The starting design was a 64-residue minibinder, a helix plus a small β-sheet, and it had no well-defined place to sit on its target, a protein from Actinomycetes annotated as polyketide cyclase / dehydrase and lipid transport (the sequence may be a single domain of it).

Starting binder: PNRFYIILNLTIRADSDSGDIVLSIIRYFLNVDSDDDVEVEVEITDEDGDDVTYRITFYFEEED

Target: MSQVSCKLVTNADDTPAVLLPVATERVDPWENSDDEGRFRYFLGTPRGEAATVRLAGFQRADGTLYDLALSVDAQEPLDAAAAEQLIEDLGTALEELRRLSR

The two are predicted to dock like this:
């Protein structure tokens, strides 16, 4: 690692060589579980304006994904137009989530 | 089978349309795939004057 970067990349010696499934806003350090082996949480970059949609989930060391989710947050009260836009953005994000679940 | 969920944290103005907006979002996801093992949870997490904040969680199960 040649860059001055966040220490969240962490224990490089323990880091599985696995690509993230999407562009991410936050990736937690790898953890260990009796059931899942090595795993990590990821939170994707936002989509939308008034209400933002993020894909999230967990990734195993072999690259397979589990507990995929969409998380939606709005900073301001939604009116009907913003709600219609949110429904559209959710549809797009849901299609992406379904592709990743295959 | 693959499972996923959608979590919405939404603030909606409590005018005459706020209930209709929430219902529209719920109905959209109940109909998004006619296959439809969809479970829905709705919780009000905050109220501030005319604004109501909902946490709405959809649980989906899909077949390959």
């Amino acid at each position: 690692m040649s860059q001055v970067s966040c220490k969240l990349v962490t224990n490089a010696d323990d880091t599985p060589a696995v690509l993230l499934p999407v562009a991410t806003e936050r990736v937690d350090p790898w953890e260990n579980s009796d059931d899942e082996g090595r795993f990590r949480y990821f939170l994707g970059t936002p989509r939308g304006e008034a209400a933002t949609v993020r894909l999230a989930g967990f990734q195993r060391a072999d690259g397979t994904l589990y507990d995929l989710a969409l998380s939606v947050d709005a900073q301001e009260p939604l009116d009907a137009a913003a709600a219609e836009q949110l429904i559209e953005d959710l549809g797009t994000a849901l299609e992406e989530l379904r592709r990743l679940s295959r | 089978p693959n499972r996923f969920y959608i979590i919405l944290n939404l603030t909606i103005r409590a005018d005459s349309d706020s209930g209709d907006i929430v219902l529209s979002i719920i109905r959209y996801f109940l109909n998004v795939d006619s296959d439809d093992d969809v479970e829905v949870e709705v919780e009000i997490t905050d109220e501030d004057g005319d604004d109501v904040t909902y946490r709405i969680t959809f649980y989906f199960e899909e077949e390959d």

Every structure and every effect on binding described here was computed by a structure prediction model, and none was measured. Each design was made from the incumbent, meaning the best design up to that point, and compared with it. All replacements were in the binder.

V32M, in the binder's helix, left predicted binding about where it was. Methionine is longer and more flexible than valine and can reach into hydrophobic gaps, but the binder found no reliable placement with either residue, so there were no contacts to compare. The starting design remained the incumbent.

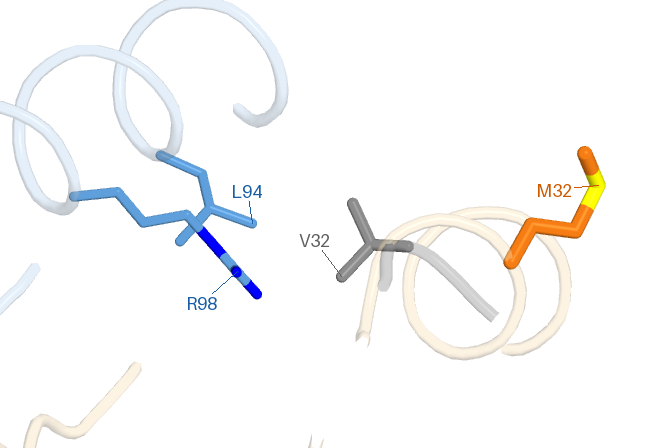
V32M near target Leu94 and Arg98, with the old side chain in gray, the new one in orange and the target's residues in blue. Only one of the repeated predictions is pictured each time, with dashes for its possible hydrogen bonds; the text goes by what most predictions agree on, which may be fewer bonds.

D51N, in the third strand, also made no real difference to the prediction. It removed a negative charge while keeping nearly the same shape. The binder's position stayed uncertain, and the replacement was not kept.

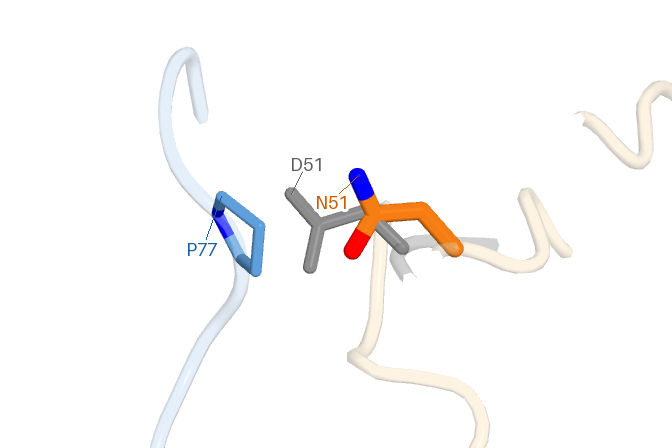
D51N, shown with target Pro77.

With E62Q, in the loop near the C-terminus, the outcome was again a predicted tie. This was another acid exchanged for its amide, and it too left the binder without a settled binding mode. The incumbent stood.

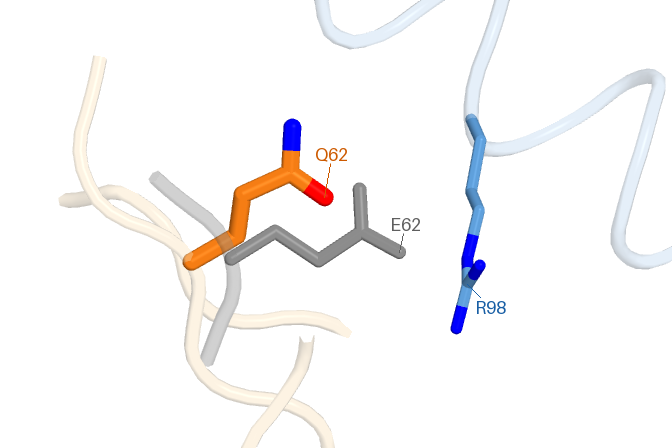
E62Q and target Arg98.

I6R, in the first strand, brought a predicted loss. A long, charged side chain replaced a β-branched hydrophobic one that is well suited to a strand. Neither version docked convincingly, so no particular contact could be blamed, and Ile6 stayed.

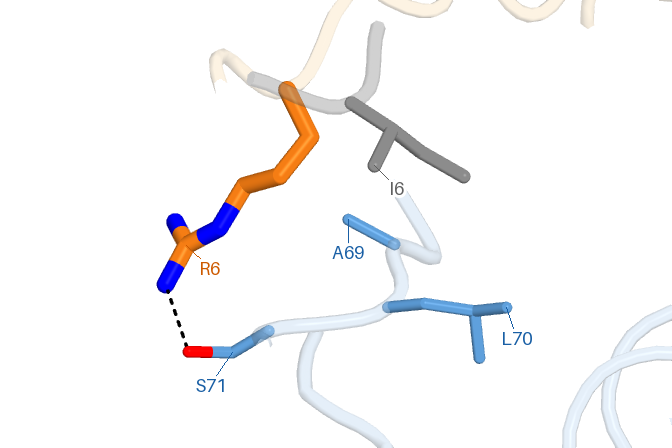
I6R beside target Ala69, Leu70 and Ser71, with the old binder laid onto the new pose.

Y5K, one position earlier in that strand, produced a predicted gain and became the incumbent. The binder now had a definite pose, in which the backbone of Lys5 hydrogen-bonded to the backbone of target Leu68 and Leu70, and the residue packed against target Ala69. This was strand pairing, with the binder's first strand lying alongside a strand of the target.

Backbone hydrogen bonds do not require lysine, so they did not explain why it did better than tyrosine. One possibility is that a slim, flexible side chain fitted beside the paired strands more easily than an aromatic ring.

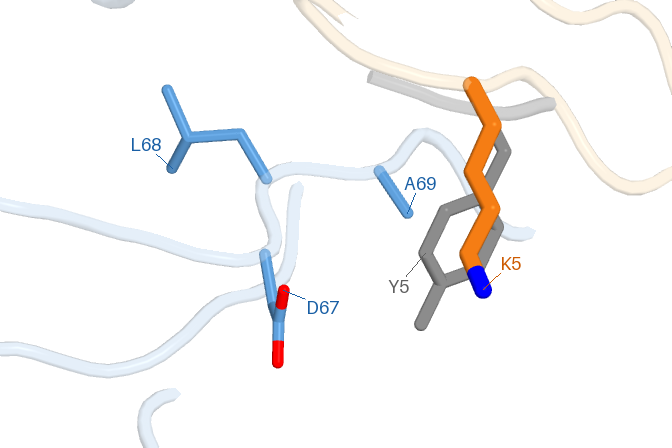
Y5K with target Asp67, Leu68 and Ala69.

D33W, in the loop after the binder's helix, caused a large predicted loss. Asp33 had rested against target Arg98 and formed a salt bridge with it, whereas the tryptophan version had no dependable pose. Losing the charge pairing, adding a bulky ring, or both could have been responsible. The incumbent kept its aspartate.

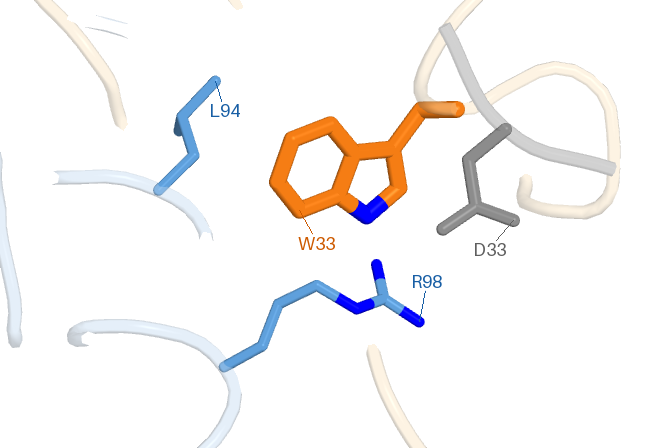
D33W near target Leu94 and Arg98.

For F4Q+I6V+D36E, the predicted loss was likewise large. In the incumbent, Phe4 had nestled among target Leu68, Leu94, Leu97, Arg98 and Ser101, bridging the region just before the target's strand and its C-terminal helix. Ile6 had packed against target Leu70, and Asp36, in a binder loop, had made a salt bridge with Arg98.

After the replacements, the binder could no longer be placed with confidence. Putting polar glutamine into a leucine-rich site looked like the most disruptive change, since the other two only shortened a hydrophobic side chain and lengthened an acidic one. None was tested alone, however, and all were dropped.

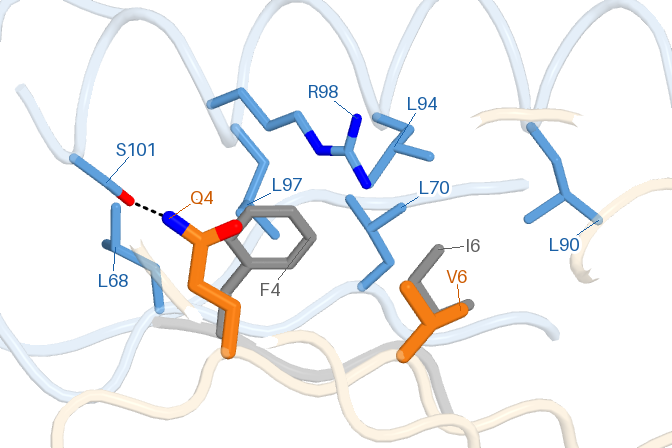
F4Q+I6V among target Leu68, Leu70, Leu90, Leu94, Leu97, Arg98 and Ser101.

I6M+L10W+F29V ended in a steep predicted loss and was discarded. Each original residue had made hydrophobic contact with the target: Ile6 with Leu70, Leu10 with Leu78 and Leu86, and Phe29, from the binder's helix, with Leu90 and Leu94. The new residues were still nonpolar, yet the defined pose disappeared. That suggested shape mattered as well as hydrophobicity. Tryptophan may have crowded its site, or valine may have left a hole, but the effects could not be separated.

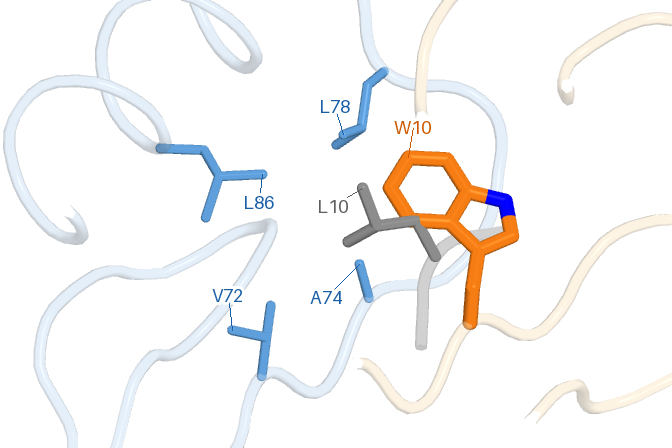
L10W with target Val72, Ala74, Leu78 and Leu86.

T11I, farther along the first strand, gave a predicted gain and was carried forward. Thr11 had offered only a backbone hydrogen bond to target Leu78. Ile11 kept that bond and added packing against target Glu76 and Pro77. Both residues are β-branched, so isoleucine plausibly preserved the strand while giving the target's loop more nonpolar surface to lean on. Elsewhere, binder Arg3 no longer lay close to target Arg98, which may have relieved some repulsion between like charges.

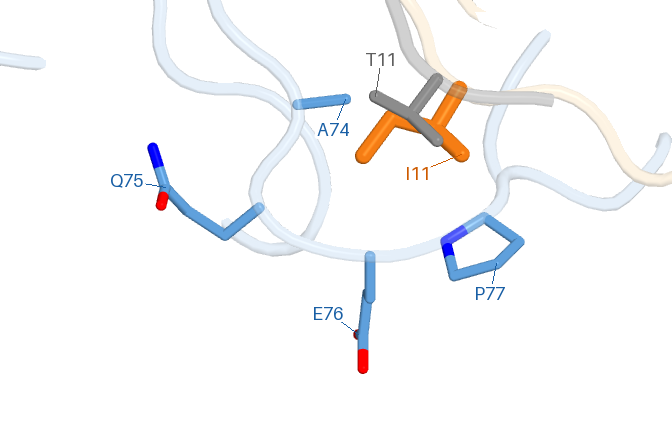
T11I alongside target Ala74, Gln75, Glu76 and Pro77.

A predicted gain followed from P1S+I12V+F60V, which took over as the incumbent. Position 1, at the N-terminus, had no persistent target contact before or after. Val12, in the first strand, just grazed target Leu78, which Ile12 had not done. In the third strand, Phe60 had packed against target Leu94, while the smaller Val60 made no lasting contact.

The surrounding interface shifted too. Binder Ile11 picked up target Ala74, and binder Glu62 formed a salt bridge with Arg98. Meanwhile, binder Arg3 lost a hydrogen bond to target Ser101, and Phe4 lost touch with Leu68 and Arg98. Removing a large ring may have let the binder settle differently, but the gain belonged to the set as a whole.

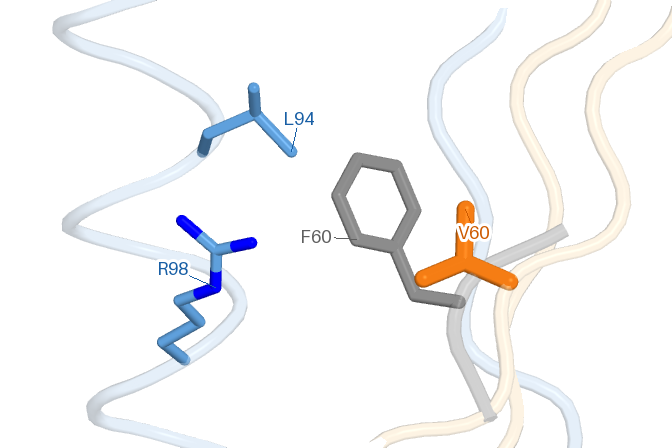
F60V near target Leu94 and Arg98.

F4M+I11F+E62K led to a large predicted loss. Phe4 had been packing against target Leu94 and Leu97, Ile11 had covered Ala74, Glu76 and Pro77 while bonding to the backbone of Leu78, and Glu62 had paired with Arg98. No reliable pose survived. The set changed hydrophobic shape at both ends of the first strand and put a positive charge where an acid had faced the target's arginine. Any of these could have hurt, and none was retained.

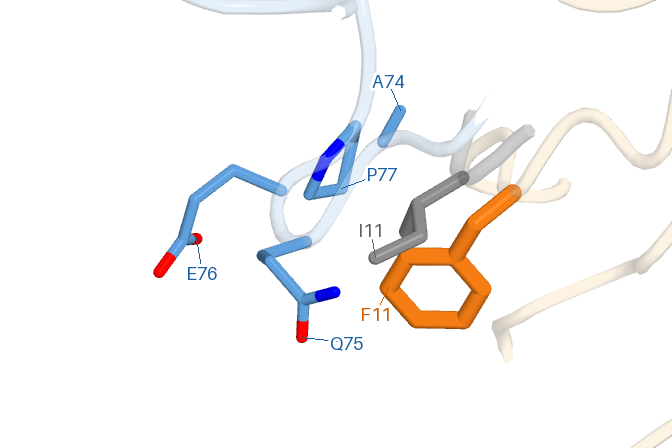
I11F with target Ala74, Gln75, Glu76 and Pro77.

Y28F, in the binder's helix, was predicted to be about neutral. Tyr28 had packed against target Ile87, and Phe28 reached Leu90 and Leu94 as well. Removing the hydroxyl seemed a reasonable match for this hydrophobic face of the target, but the wider contact brought no clear benefit, so Tyr28 stayed.

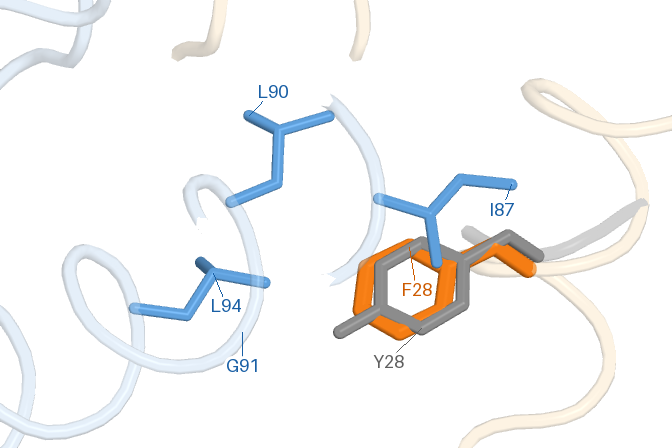
Y28F against target Ile87, Leu90, Gly91 and Leu94.

At the neighboring position, F29L yielded a predicted gain and became the incumbent. Phe29 had touched target Leu90 and Leu94, while Leu29 touched only Leu90. However, binder Ile25, a helical turn away, now packed against target Ala83 and Leu86, and Lys5 recovered its backbone hydrogen bond to Leu68.

The likely reading was that a smaller side chain let the helix and strand seat better together. That did not make smaller always better, since valine here had been part of a heavy predicted loss. Leucine retains more reach than valine and suits a helix better.

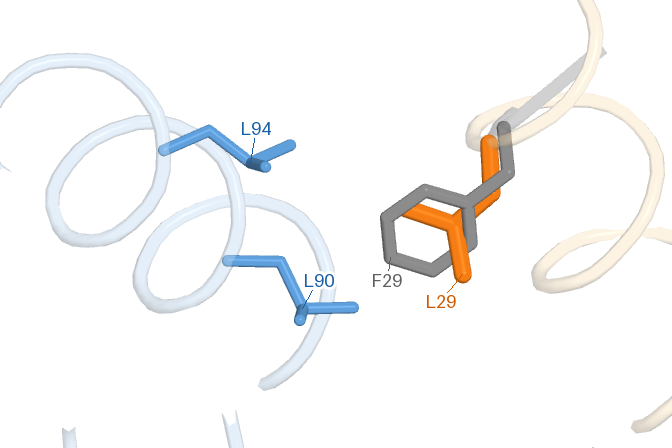
F29L with target Leu90 and Leu94.

D15T, in the loop following the first strand, resulted in a large predicted loss and was rejected. Asp15 had made no steady contact with the target, yet with threonine the binder's placement became uncertain. The contacts did not explain this. Aspartate often stabilizes turns, so an effect on the binder's own shape was possible.

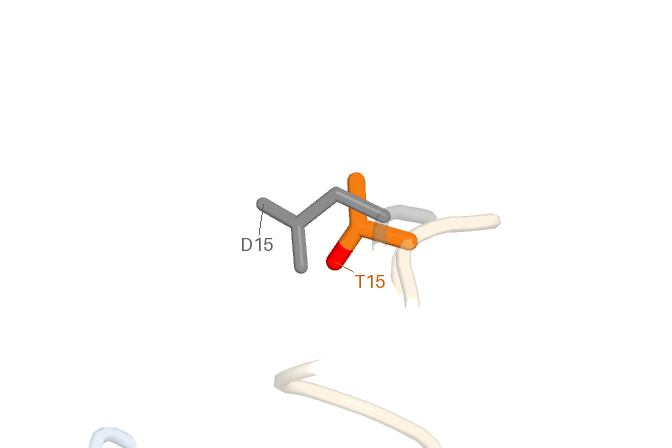
D15T, with no target residue close enough to be drawn.

N2G+G49D+D51L came out as a predicted gain and replaced the incumbent. Near the N-terminus, Asn2 had only brushed target Ser101, and Gly2 made no steady contact. Loop position 49 had no stable target contact with either residue. In the third strand, Asp51 had scarcely reached target Pro77, whereas Leu51 packed against it. Binder Ile11, meanwhile, gave up its contact with target Glu76.

A proline ring is a better partner for leucine than for a carboxylate, which made D51L the most appealing explanation, although it was never isolated. Simply removing that charge with D51N had changed little, but that was before the binder had a defined pose.

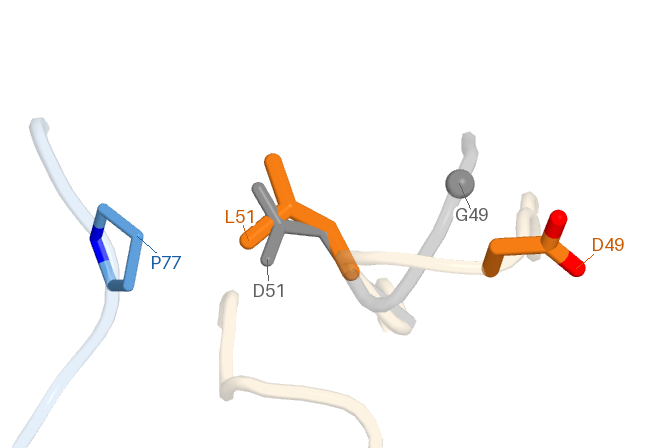
D51L+G49D, shown with target Pro77.

I7P, in the middle of the first strand, incurred a large predicted loss. The backbone of Ile7 had hydrogen-bonded to target Leu70 and Val72. Proline has no amide hydrogen to donate, and its ring restricts the backbone in a way that fits poorly within a sheet. It most likely broke the strand pairing, consistent with the binder no longer docking in a defined way. Ile7 was kept.

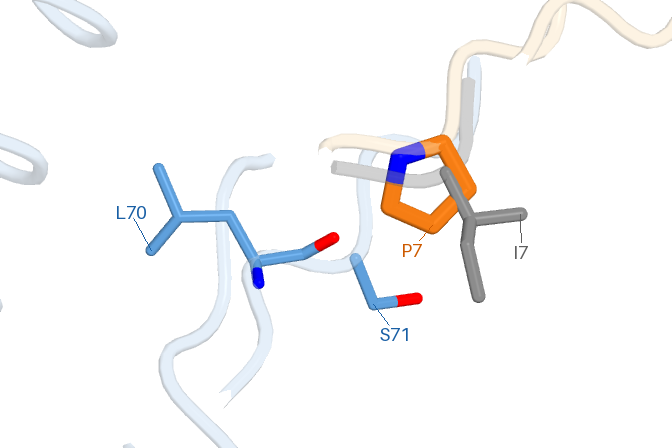
I7P beside target Leu70 and Ser71, with the variant laid onto the earlier design's pose.

E62Q, now made on a docked binder, left the prediction essentially unchanged. Glu62 had formed a salt bridge with target Arg98, and Gln62 instead hydrogen-bonded to target Ser101. Binder Ile6 also gained contact with Leu94, and Asp33 with Arg98. This particular salt bridge therefore appeared dispensable, perhaps because the new contacts compensated and binder Asp36 was still available to the arginine. The incumbent stayed as it was.

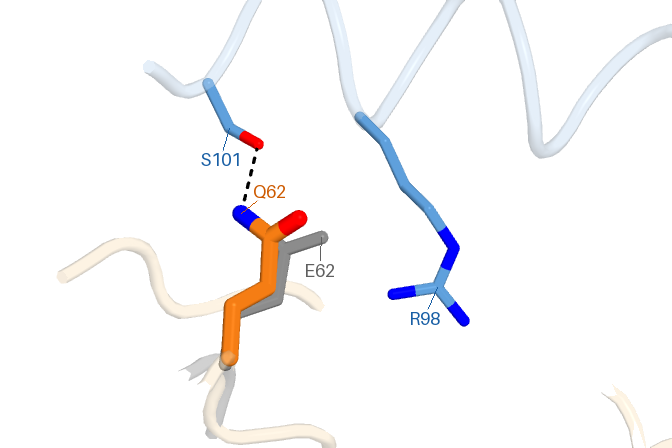
E62Q with target Arg98 and Ser101.

F4M+K5W+Y28L suffered a large predicted loss, though the binder still had a defined pose. Phe4 had packed against target Leu68, Leu94 and Leu97, while Met4 reached only Leu97. Trp5 kept the backbone bonds that Lys5 had made to Leu68 and Leu70. Leu28 retained the contact with target Ile87 and added Leu90.

The binder's helix appeared to shift. Its Ile21 left target Leu78 and Ala80 for Ala83, its Ile25 lost Ala83, and its Val32 gained a backbone hydrogen bond to Arg98. Thinner packing at position 4 was a plausible cause, as was the return of an aromatic ring at position 5, but neither was singled out. The set was dropped.

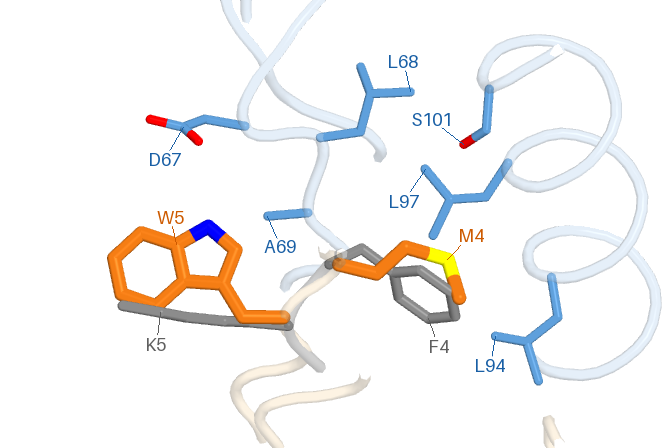
F4M+K5W among target Asp67, Leu68, Ala69, Leu94, Leu97 and Ser101.

I7F+I11A+Y28T registered a predicted loss and was not adopted. Phe7 preserved the backbone bonds to target Leu70 and Val72 and added packing against Ala69. Ala11 kept the backbone bond to Leu78 but lacked the contacts Ile11 had made with Ala74 and Pro77. Thr28 still touched target Ile87, as tyrosine had, while binder Ile25 lost Leu86. With the strand pairing intact, reduced side-chain packing seemed the likeliest cost. That fitted the earlier gain from T11I, without proving that position 11 was responsible.

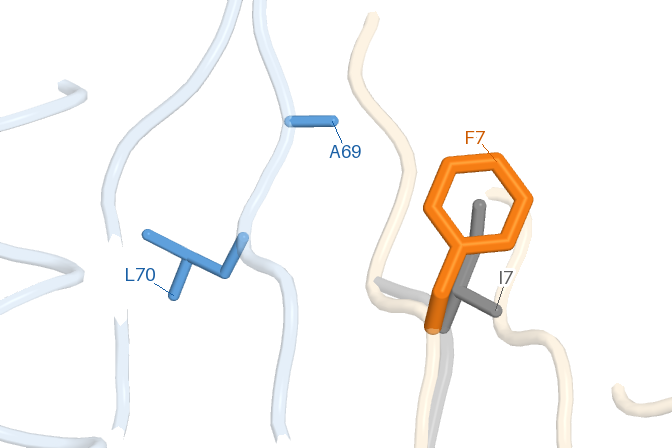
I7F with target Ala69 and Leu70.

The best design overall was thus the incumbent established by N2G+G49D+D51L. It carried P1S+N2G+Y5K+T11I+I12V+F29L+G49D+D51L+F60V, had a confidently modelled interface, and represented a large predicted gain over the start.

Final binder: SGRFKIILNLIVRADSDSGDIVLSIIRYLLNVDSDDDVEVEVEITDEDDDLVTYRITFYVEEED

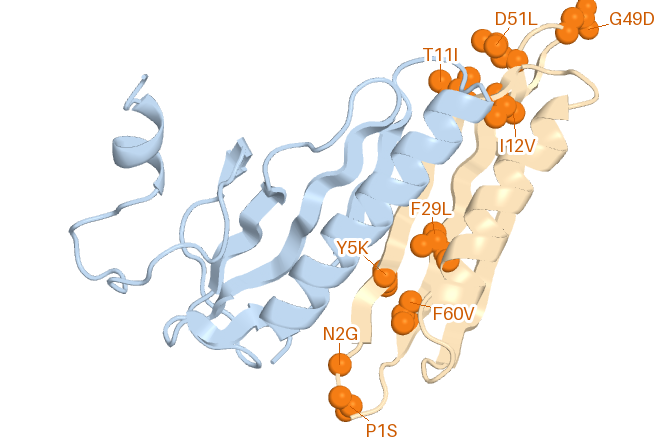
The whole final complex, with the target in pale blue, the binder in pale orange and the side chains that differ from the start as orange spheres.

What the predictions favored against this target was, first, an uninterrupted edge strand. Binder positions 5, 7, 9 and 11 made backbone hydrogen bonds along target Leu68, Leu70, Val72, Ala74 and Leu78, with Asn9 also bonding to Asp73. Lysine did better than tyrosine at position 5, and isoleucine did better than threonine at position 11.

Around that strand, the favored design used hydrophobic side chains of fitting size. Phe4 sat among target Leu68, Leu94 and Leu97, while Ile6, Leu8 and Leu10 met Leu70, Val72 and Leu78, respectively. Ile11 and Leu51 covered target Pro77. From the binder's helix, Ile21 lay against target Leu78 through Ala80, Ile25 against Ala83, Leu86 and Ile87, Tyr28 against Ile87, Leu29 against Leu90, and Val32 against Leu94. Phenylalanine served about as well as tyrosine at position 28, but less well than leucine at position 29.

Acidic side chains suited the area around target Arg98, where binder Asp36 and Glu62 formed salt bridges, although glutamine was tolerated at position 62. The predictions argued against proline in the pairing strand, arginine at position 6, tryptophan in place of Asp33 and threonine in place of Asp15. More tentatively, because those replacements came only in combinations, they argued against giving up Phe4, enlarging Leu10, or moving position 11 far from the size of isoleucine.